Reading a minibinder's interface with RNA polymerase subunit epsilon

The target is DNA-directed RNA polymerase subunit epsilon from Streptococcus sanguinis: MIYKVFYQETKERSPRREKTRALYLEIEAANELEGRIQARKLIEENTPYNIEFIELLSDKHLEYEKESGTFELTEF

The starting design is an 88-residue minibinder: GLNELFKNMSPEERKKAVEKLKKLSDNVSELMRKGKSPKEVLKYVKKNSSLKFLYPKVKGVVDKKPEDAFFDIKKIIEKAVEALEKLQ

The two are predicted to dock like this:
Amino acid sequence: MIYKVFYQETKERSPRREKTRALYLEIEAANELEGRIQARKLIEENTPYNIEFIELLSDKHLEYEKESGTFELTEF
Amino acid sequence: GLNELFKNMSPEERKKAVEKLKKLSDNVSELMRKGKSPKEVLKYVKKNSSLKFLYPKVKGVVDKKPEDAFFDIKKIIEKAVEALEKLQ
């Protein structure tokens, strides 16, 4: 499963949306909830990032993300 | 709040809500790709009784610039999914 994680690198009180970054994680899990938990754990254990939210990408929307030309899986 | 609403759902109602929220998320992504107005999401949640609980939150963001509105709408959806999943 591919999760898109939206995050910010700083803890600003009112961060602007243009400071939001995204990264992509490939996760093998028994279900979508467990995959979301693993995604959050990976970010929390390996980065100082502030997670805004995590989106599980459907196959259609994964292909759209790849077409944008900026898709790259993150590995820790 | 939404946490009390979700706790008062049966397990079957929570499962259906999660399924409807996932379909909503796909529909939102499609609206974004097609350059449609975020207000289309507001119409959708108003018509769908199992998603109507989102109406106040979605209404609060649809008048922003489309990019910002859609981002906030996706955030609202994914936080609701996460909250429901944790109660399963």

The site centres on a target strand running from Glu52 to Leu56, with Phe53 offering an aromatic surface among charged neighbours. Nearby target helices supply Arg17, Glu32, Leu33, Arg36, Arg40, His61 and Tyr64. The binder faces them with its helices 2 and 5.

All structures and binding outcomes here come from computation, and none has been measured. Each mutant is compared with the parent, the best design so far, which changes only where stated.

1. What happens with K75H, E78V and E82W in helix 5? Binder Lys75, Glu78 and Glu82 form salt bridges with target Glu52, Arg36 and Arg40 respectively, and the first two also touch target Phe53. Prediction: the modelled interaction gets much weaker. The binder cannot be placed reliably. Losing the charge pairs is a plausible cause, though no single mutation can be blamed.

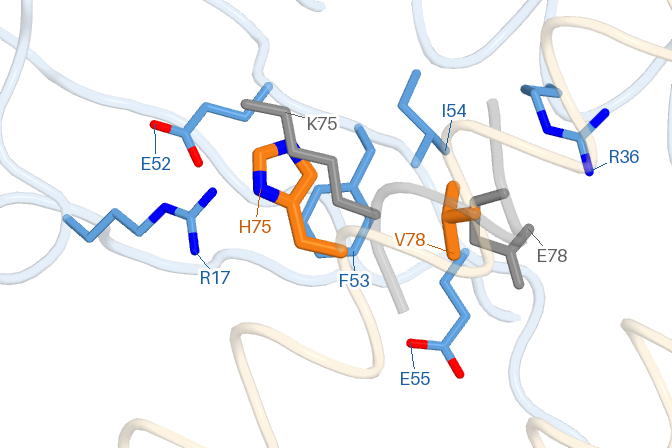
E78V and K75H near target Arg36, Glu52 and Phe53, with old side chains gray, new ones orange and target residues blue. These views use one predicted model apiece and draw its polar contacts as dashes; the text goes by what most predictions agree on, which may be fewer bonds.

2. What about K15I and S25Q in helix 2, with E78D? Binder Lys15 has no steady contact, and Ser25 grazes target Glu55. Binder Glu78 pairs with target Arg36 but also lies near the like-charged Glu55. Prediction: predicted binding is slightly stronger, and this mutant becomes the parent. Asp78 bridges to target Arg36 and Arg40, Gln25 brushes target Ile54, and Ile15 has no steady partner. The shorter acid may avoid repulsion from Glu55, but its share is not isolated.

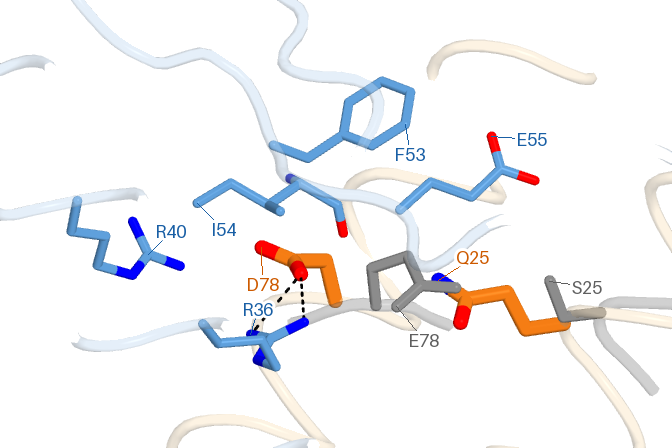
E78D and S25Q with target Arg36, Arg40, Ile54 and Glu55.

3. How does D68R fare, given that Asp68 in binder helix 5 forms a salt bridge with target Arg17? Prediction: the predicted effect is negative. No dependable pose emerges. The mutation probably replaces an attraction with repulsion between arginines.

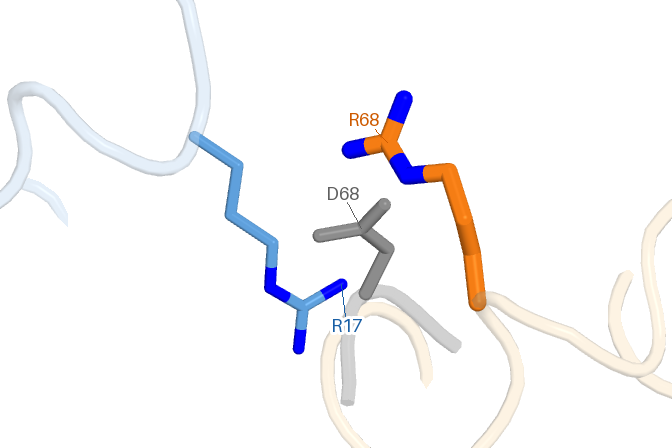
D68R beside target Arg17.

4. What follows from K74G, K75I and D78V? All three helix 5 residues rest against target Phe53. Lys74 also pairs with target Glu55, Lys75 with Glu52, and Asp78 with Arg36 and Arg40. Prediction: the modelled interaction gets weaker. The binder sits differently, with Gly74 skimming target Leu33 and Ile37, Ile75 against Ile37, and Val78 against Glu34. The original charge pattern likely helps align the helix with the strand.

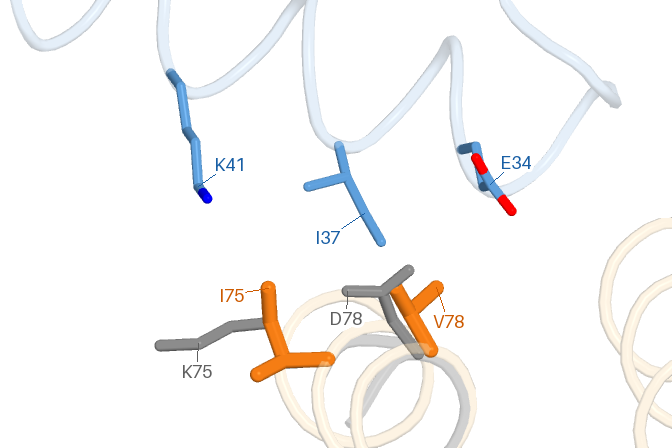
D78V and K75I near target Glu34, Ile37 and Lys41, with the old binder laid onto the new pose.

5. What does E67M do, when Glu67 in binder helix 5 only grazes target Arg17? Prediction: the mutation is predicted to be neutral. Met67 makes the same glancing contact, suggesting that this position contributes little.

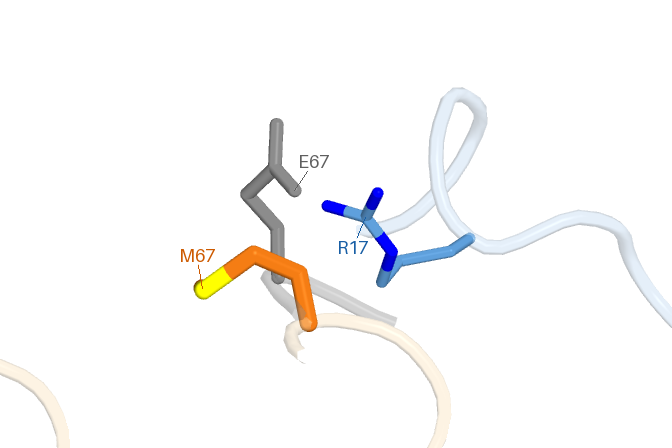
E67M beside target Arg17.

6. How about D26E, S37T and A83E? Asp26 in binder helix 2 lightly touches target Ser58 and His61, while binder Ser37 in a loop and Ala83 in helix 5 have no steady contact. Prediction: predicted binding is weaker. The pose is uncertain, and the parent's sparse contacts here do not explain the loss.

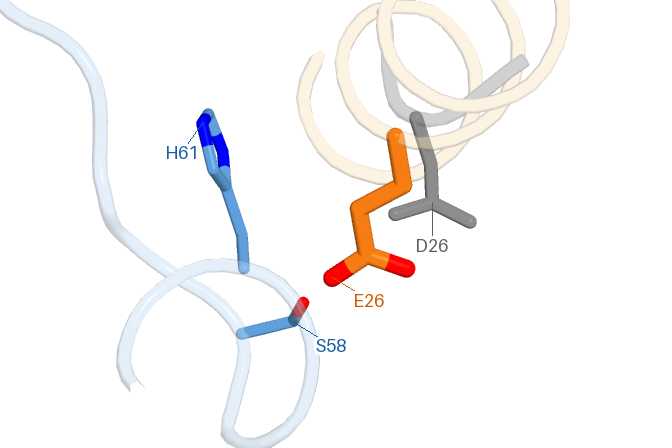
D26E with target Ser58 and His61.

7. What comes of F71W? Phe71 in binder helix 5 nestles among target Arg17, Thr20, Glu52 and Phe53. Prediction: the mutation is predicted to be strongly deleterious. No trustworthy pose results. Tryptophan's double ring may be too bulky for this space.

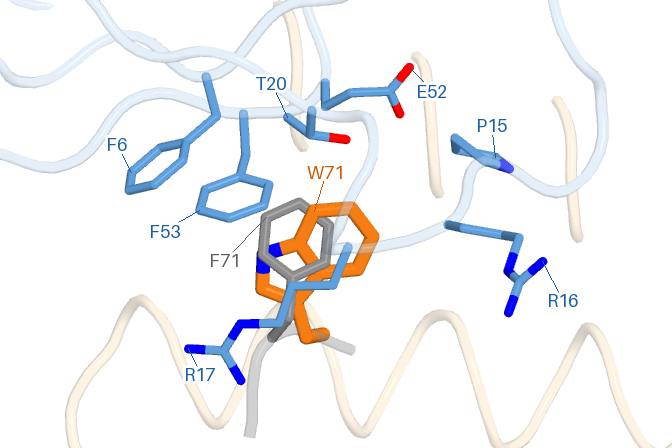
F71W among target Phe6, Arg17, Thr20, Glu52 and Phe53.

8. What if S29E, R33A and K74M come together? In binder helix 2, Ser29 hydrogen-bonds to target Glu55, and Arg33 lies against target Tyr64 and hydrogen-bonds to it. Binder Lys74 touches target Phe53 and pairs with Glu55. Prediction: the predicted effect is negative. Glu29 hydrogen-bonds to target His61 but sits near Glu55, Ala33 loses Tyr64, and Met74 keeps only Phe53. Giving Glu55 an acidic neighbour while removing its lysine partner probably contributes.

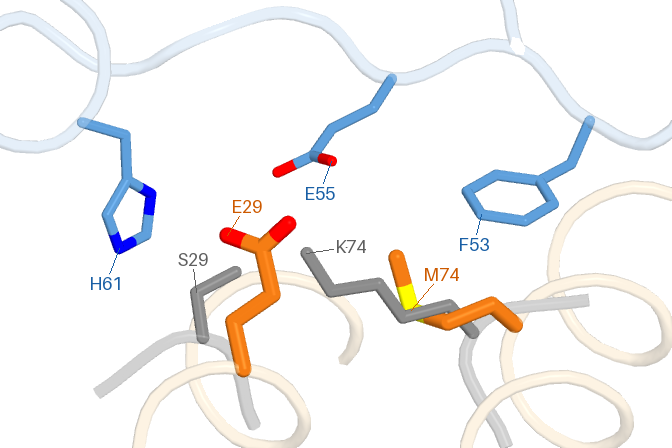
S29E and K74M with target Phe53, Glu55 and His61.

9. Where do Q25W, R33E and D78L lead? Binder Gln25 brushes target Ile54, Arg33 holds target Tyr64, and Asp78 meets target Arg36, Arg40 and Phe53. Prediction: predicted binding is far weaker. Without a reliable pose, added bulk, charge reversal and lost salt bridges all remain possible causes.

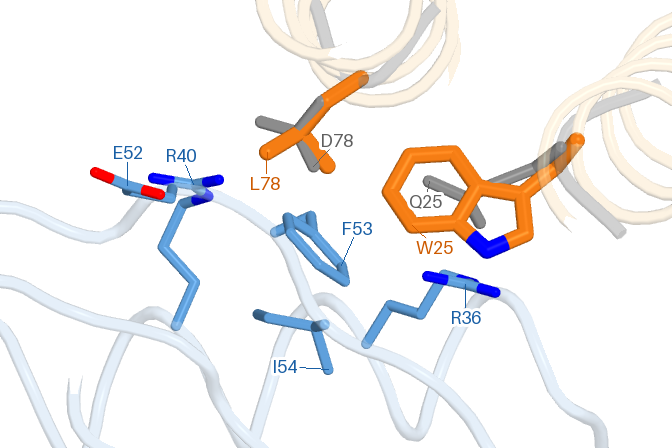
D78L and Q25W near target Arg36, Arg40, Phe53 and Ile54, with the old binder laid onto the new pose.

10. What does V81L do, given that Val81 in binder helix 5 has no steady target contact? Prediction: the modelled interaction gets much stronger, and this mutant becomes the parent. Leu81 lies against target Arg36, so its extra carbon probably closes a gap that valine cannot span. The gain comes even though binder Asp78 loses its bridge to target Arg40.

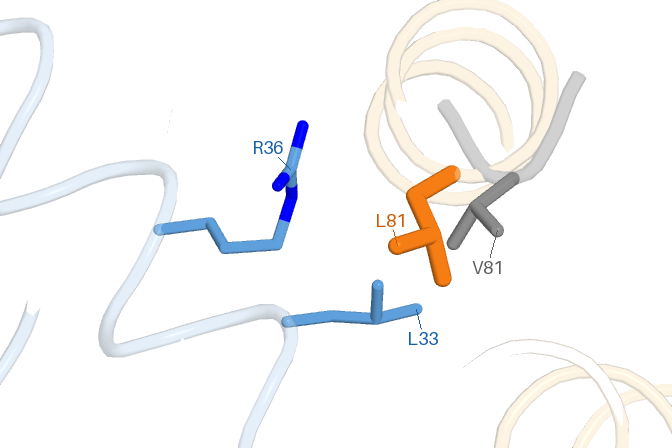
V81L with target Leu33 and Arg36.

11. How do K22N, Q25K and K57M fare? In binder helix 2, Lys22 touches target Glu32 and Leu56, and Gln25 now rests on target Glu55. Lys57 in binder helix 4 has no steady contact. Prediction: the predicted effect is positive, and all three mutations pass into the parent. Asn22 hydrogen-bonds to Glu32 and keeps Leu56. Lys25 hydrogen-bonds to the backbone of target Ile54, although it nears the like-charged target Arg36, and Met57 has no steady partner. Binder Asp26 gains hydrogen bonds to target Ser58 and His61, suggesting that helix 2 is better seated.

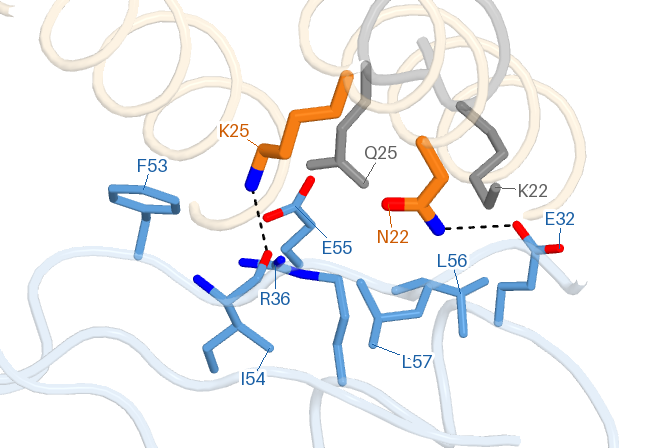
Q25K and K22N with target Glu32, Arg36, Ile54, Glu55 and Leu56.

12. What happens when M57K restores the helix 4 lysine, where binder Met57 has no steady target contact? Prediction: predicted binding is essentially unchanged, and the parent keeps Met57. Lysine finds no partner either, so the previous gain likely comes from K22N, Q25K or both.

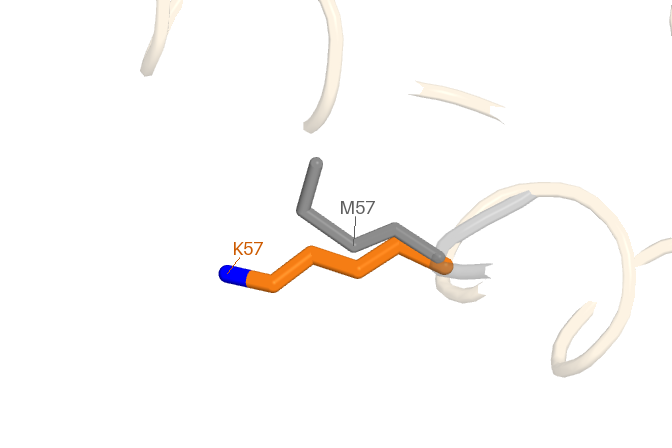
M57K, with no target residue close enough to draw.

13. What about F71G, at the binder ring that sits among target Arg17, Thr20, Glu52 and Phe53? Prediction: the mutation is predicted to be deleterious. Gly71 makes no steady contact, and binder Asp68 loses its bridge to Arg17. Removing the side chain probably leaves a hollow and loosens neighbouring contacts.

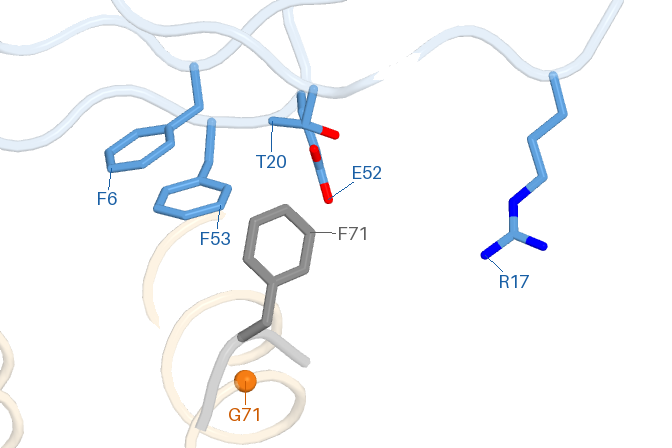
F71G among target Phe6, Arg17, Thr20, Glu52 and Phe53.

14. What follows from E85W? Glu85 in binder helix 5 lies against target Leu33, Arg36 and Ile37, and forms salt bridges with Arg36 and Arg40. Prediction: the modelled interaction gets far weaker. Trp85 still touches Leu33 and Ile37, but the salt bridges are gone. Hydrophobic contact apparently cannot replace the acid here.

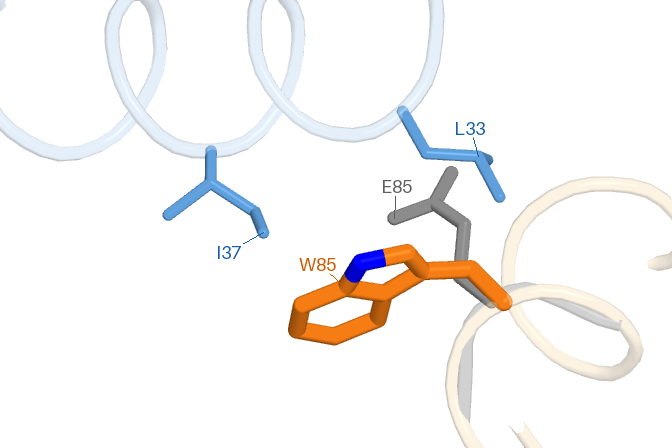
E85W with target Leu33 and Ile37, the old binder laid onto the new pose.

15. How do E30G, E67M and D78N act together? Glu30 in binder helix 2 pairs with target Lys60 and hydrogen-bonds to His61, while binder Glu67 grazes target Arg17. Binder Asp78 bridges to target Arg36, touches Phe53 and hydrogen-bonds to the Ile54 backbone. Prediction: predicted binding is weaker. Gly30 only skims His61, and Met67 still grazes Arg17. Asn78 hydrogen-bonds to Arg36 and the target backbone at Glu52 and Ile54, but carries no charge. Since E67M alone is predicted to be neutral in an earlier parent, the lost salt bridges are the likelier cause.

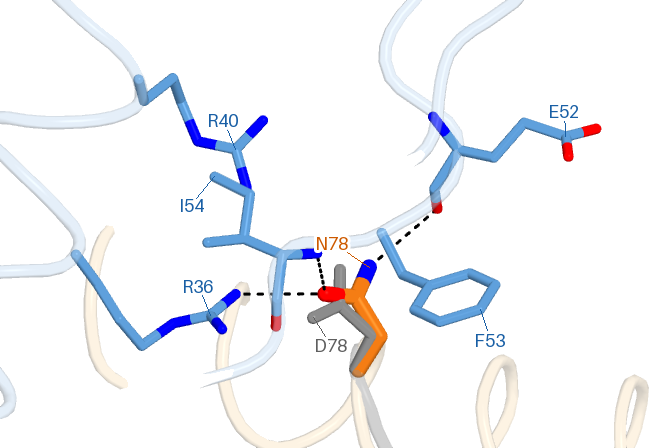
D78N with target Arg36, Arg40, Glu52, Phe53 and Ile54.

16. What does F71M do, where binder Phe71 contacts target Arg17, Thr20, Glu52 and Phe53? Prediction: the mutation is predicted to be neutral, and the parent keeps Phe71. Met71 settles against target Phe6, Arg17 and Phe53. A flexible hydrophobic chain seems to fill this space about as well as the ring, whereas glycine is too small and tryptophan too large.

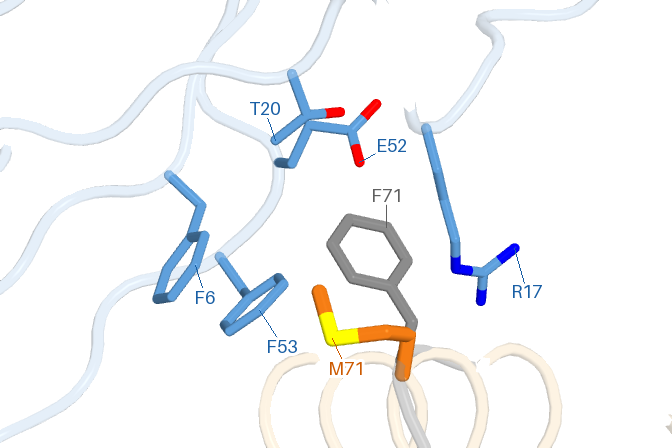
F71M among target Phe6, Arg17, Thr20, Glu52 and Phe53.

The best design overall is mutant 11, whose predicted binding is far stronger than the start's and whose interface is modelled with confidence. Relative to the start, it carries K15I, K22N, S25K, K57M, E78D and V81L.

Its sequence is: GLNELFKNMSPEERIKAVEKLNKLKDNVSELMRKGKSPKEVLKYVKKNSSLKFLYPMVKGVVDKKPEDAFFDIKKIIDKALEALEKLQ

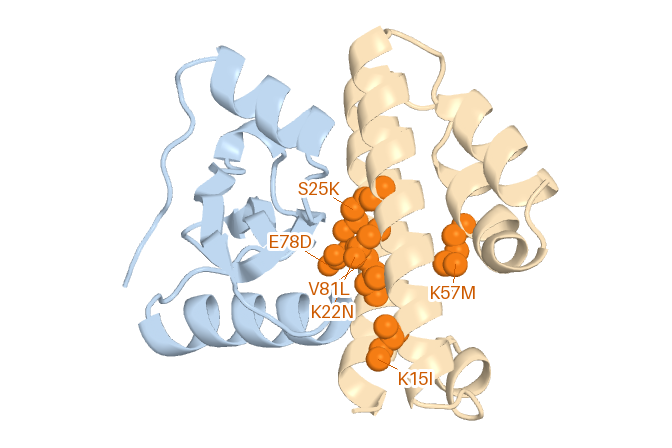
The whole final complex, with the target pale blue, the binder pale orange and side chains that differ from the start as orange spheres.

What does this target want from a binder? Along helix 5, the predictions favor hydrophobic side chains of fitting size: phenylalanine or methionine at 71 beside target Phe53, and leucine at 81 against target Arg36. Around them they favor complementary charges, with binder Asp68 facing target Arg17 and binder Glu85 facing target Arg36 and Arg40. Binder Asp78 and Glu82 face the same arginine pair, while binder Lys74 and Lys75 meet target Glu55 and Glu52, though support for these comes only from combined mutations.

Along helix 2, also on evidence from combined mutations, the predictions favor hydrogen-bonding side chains: Asn22 for target Glu32, Lys25 for the strand backbone, and Asp26, Ser29, Glu30 and Arg33 for the target stretch from Glu55 to Tyr64. They disfavor tryptophan or glycine at binder position 71, arginine at 68, tryptophan at 85, and trading the central salt bridges for hydrophobic contact.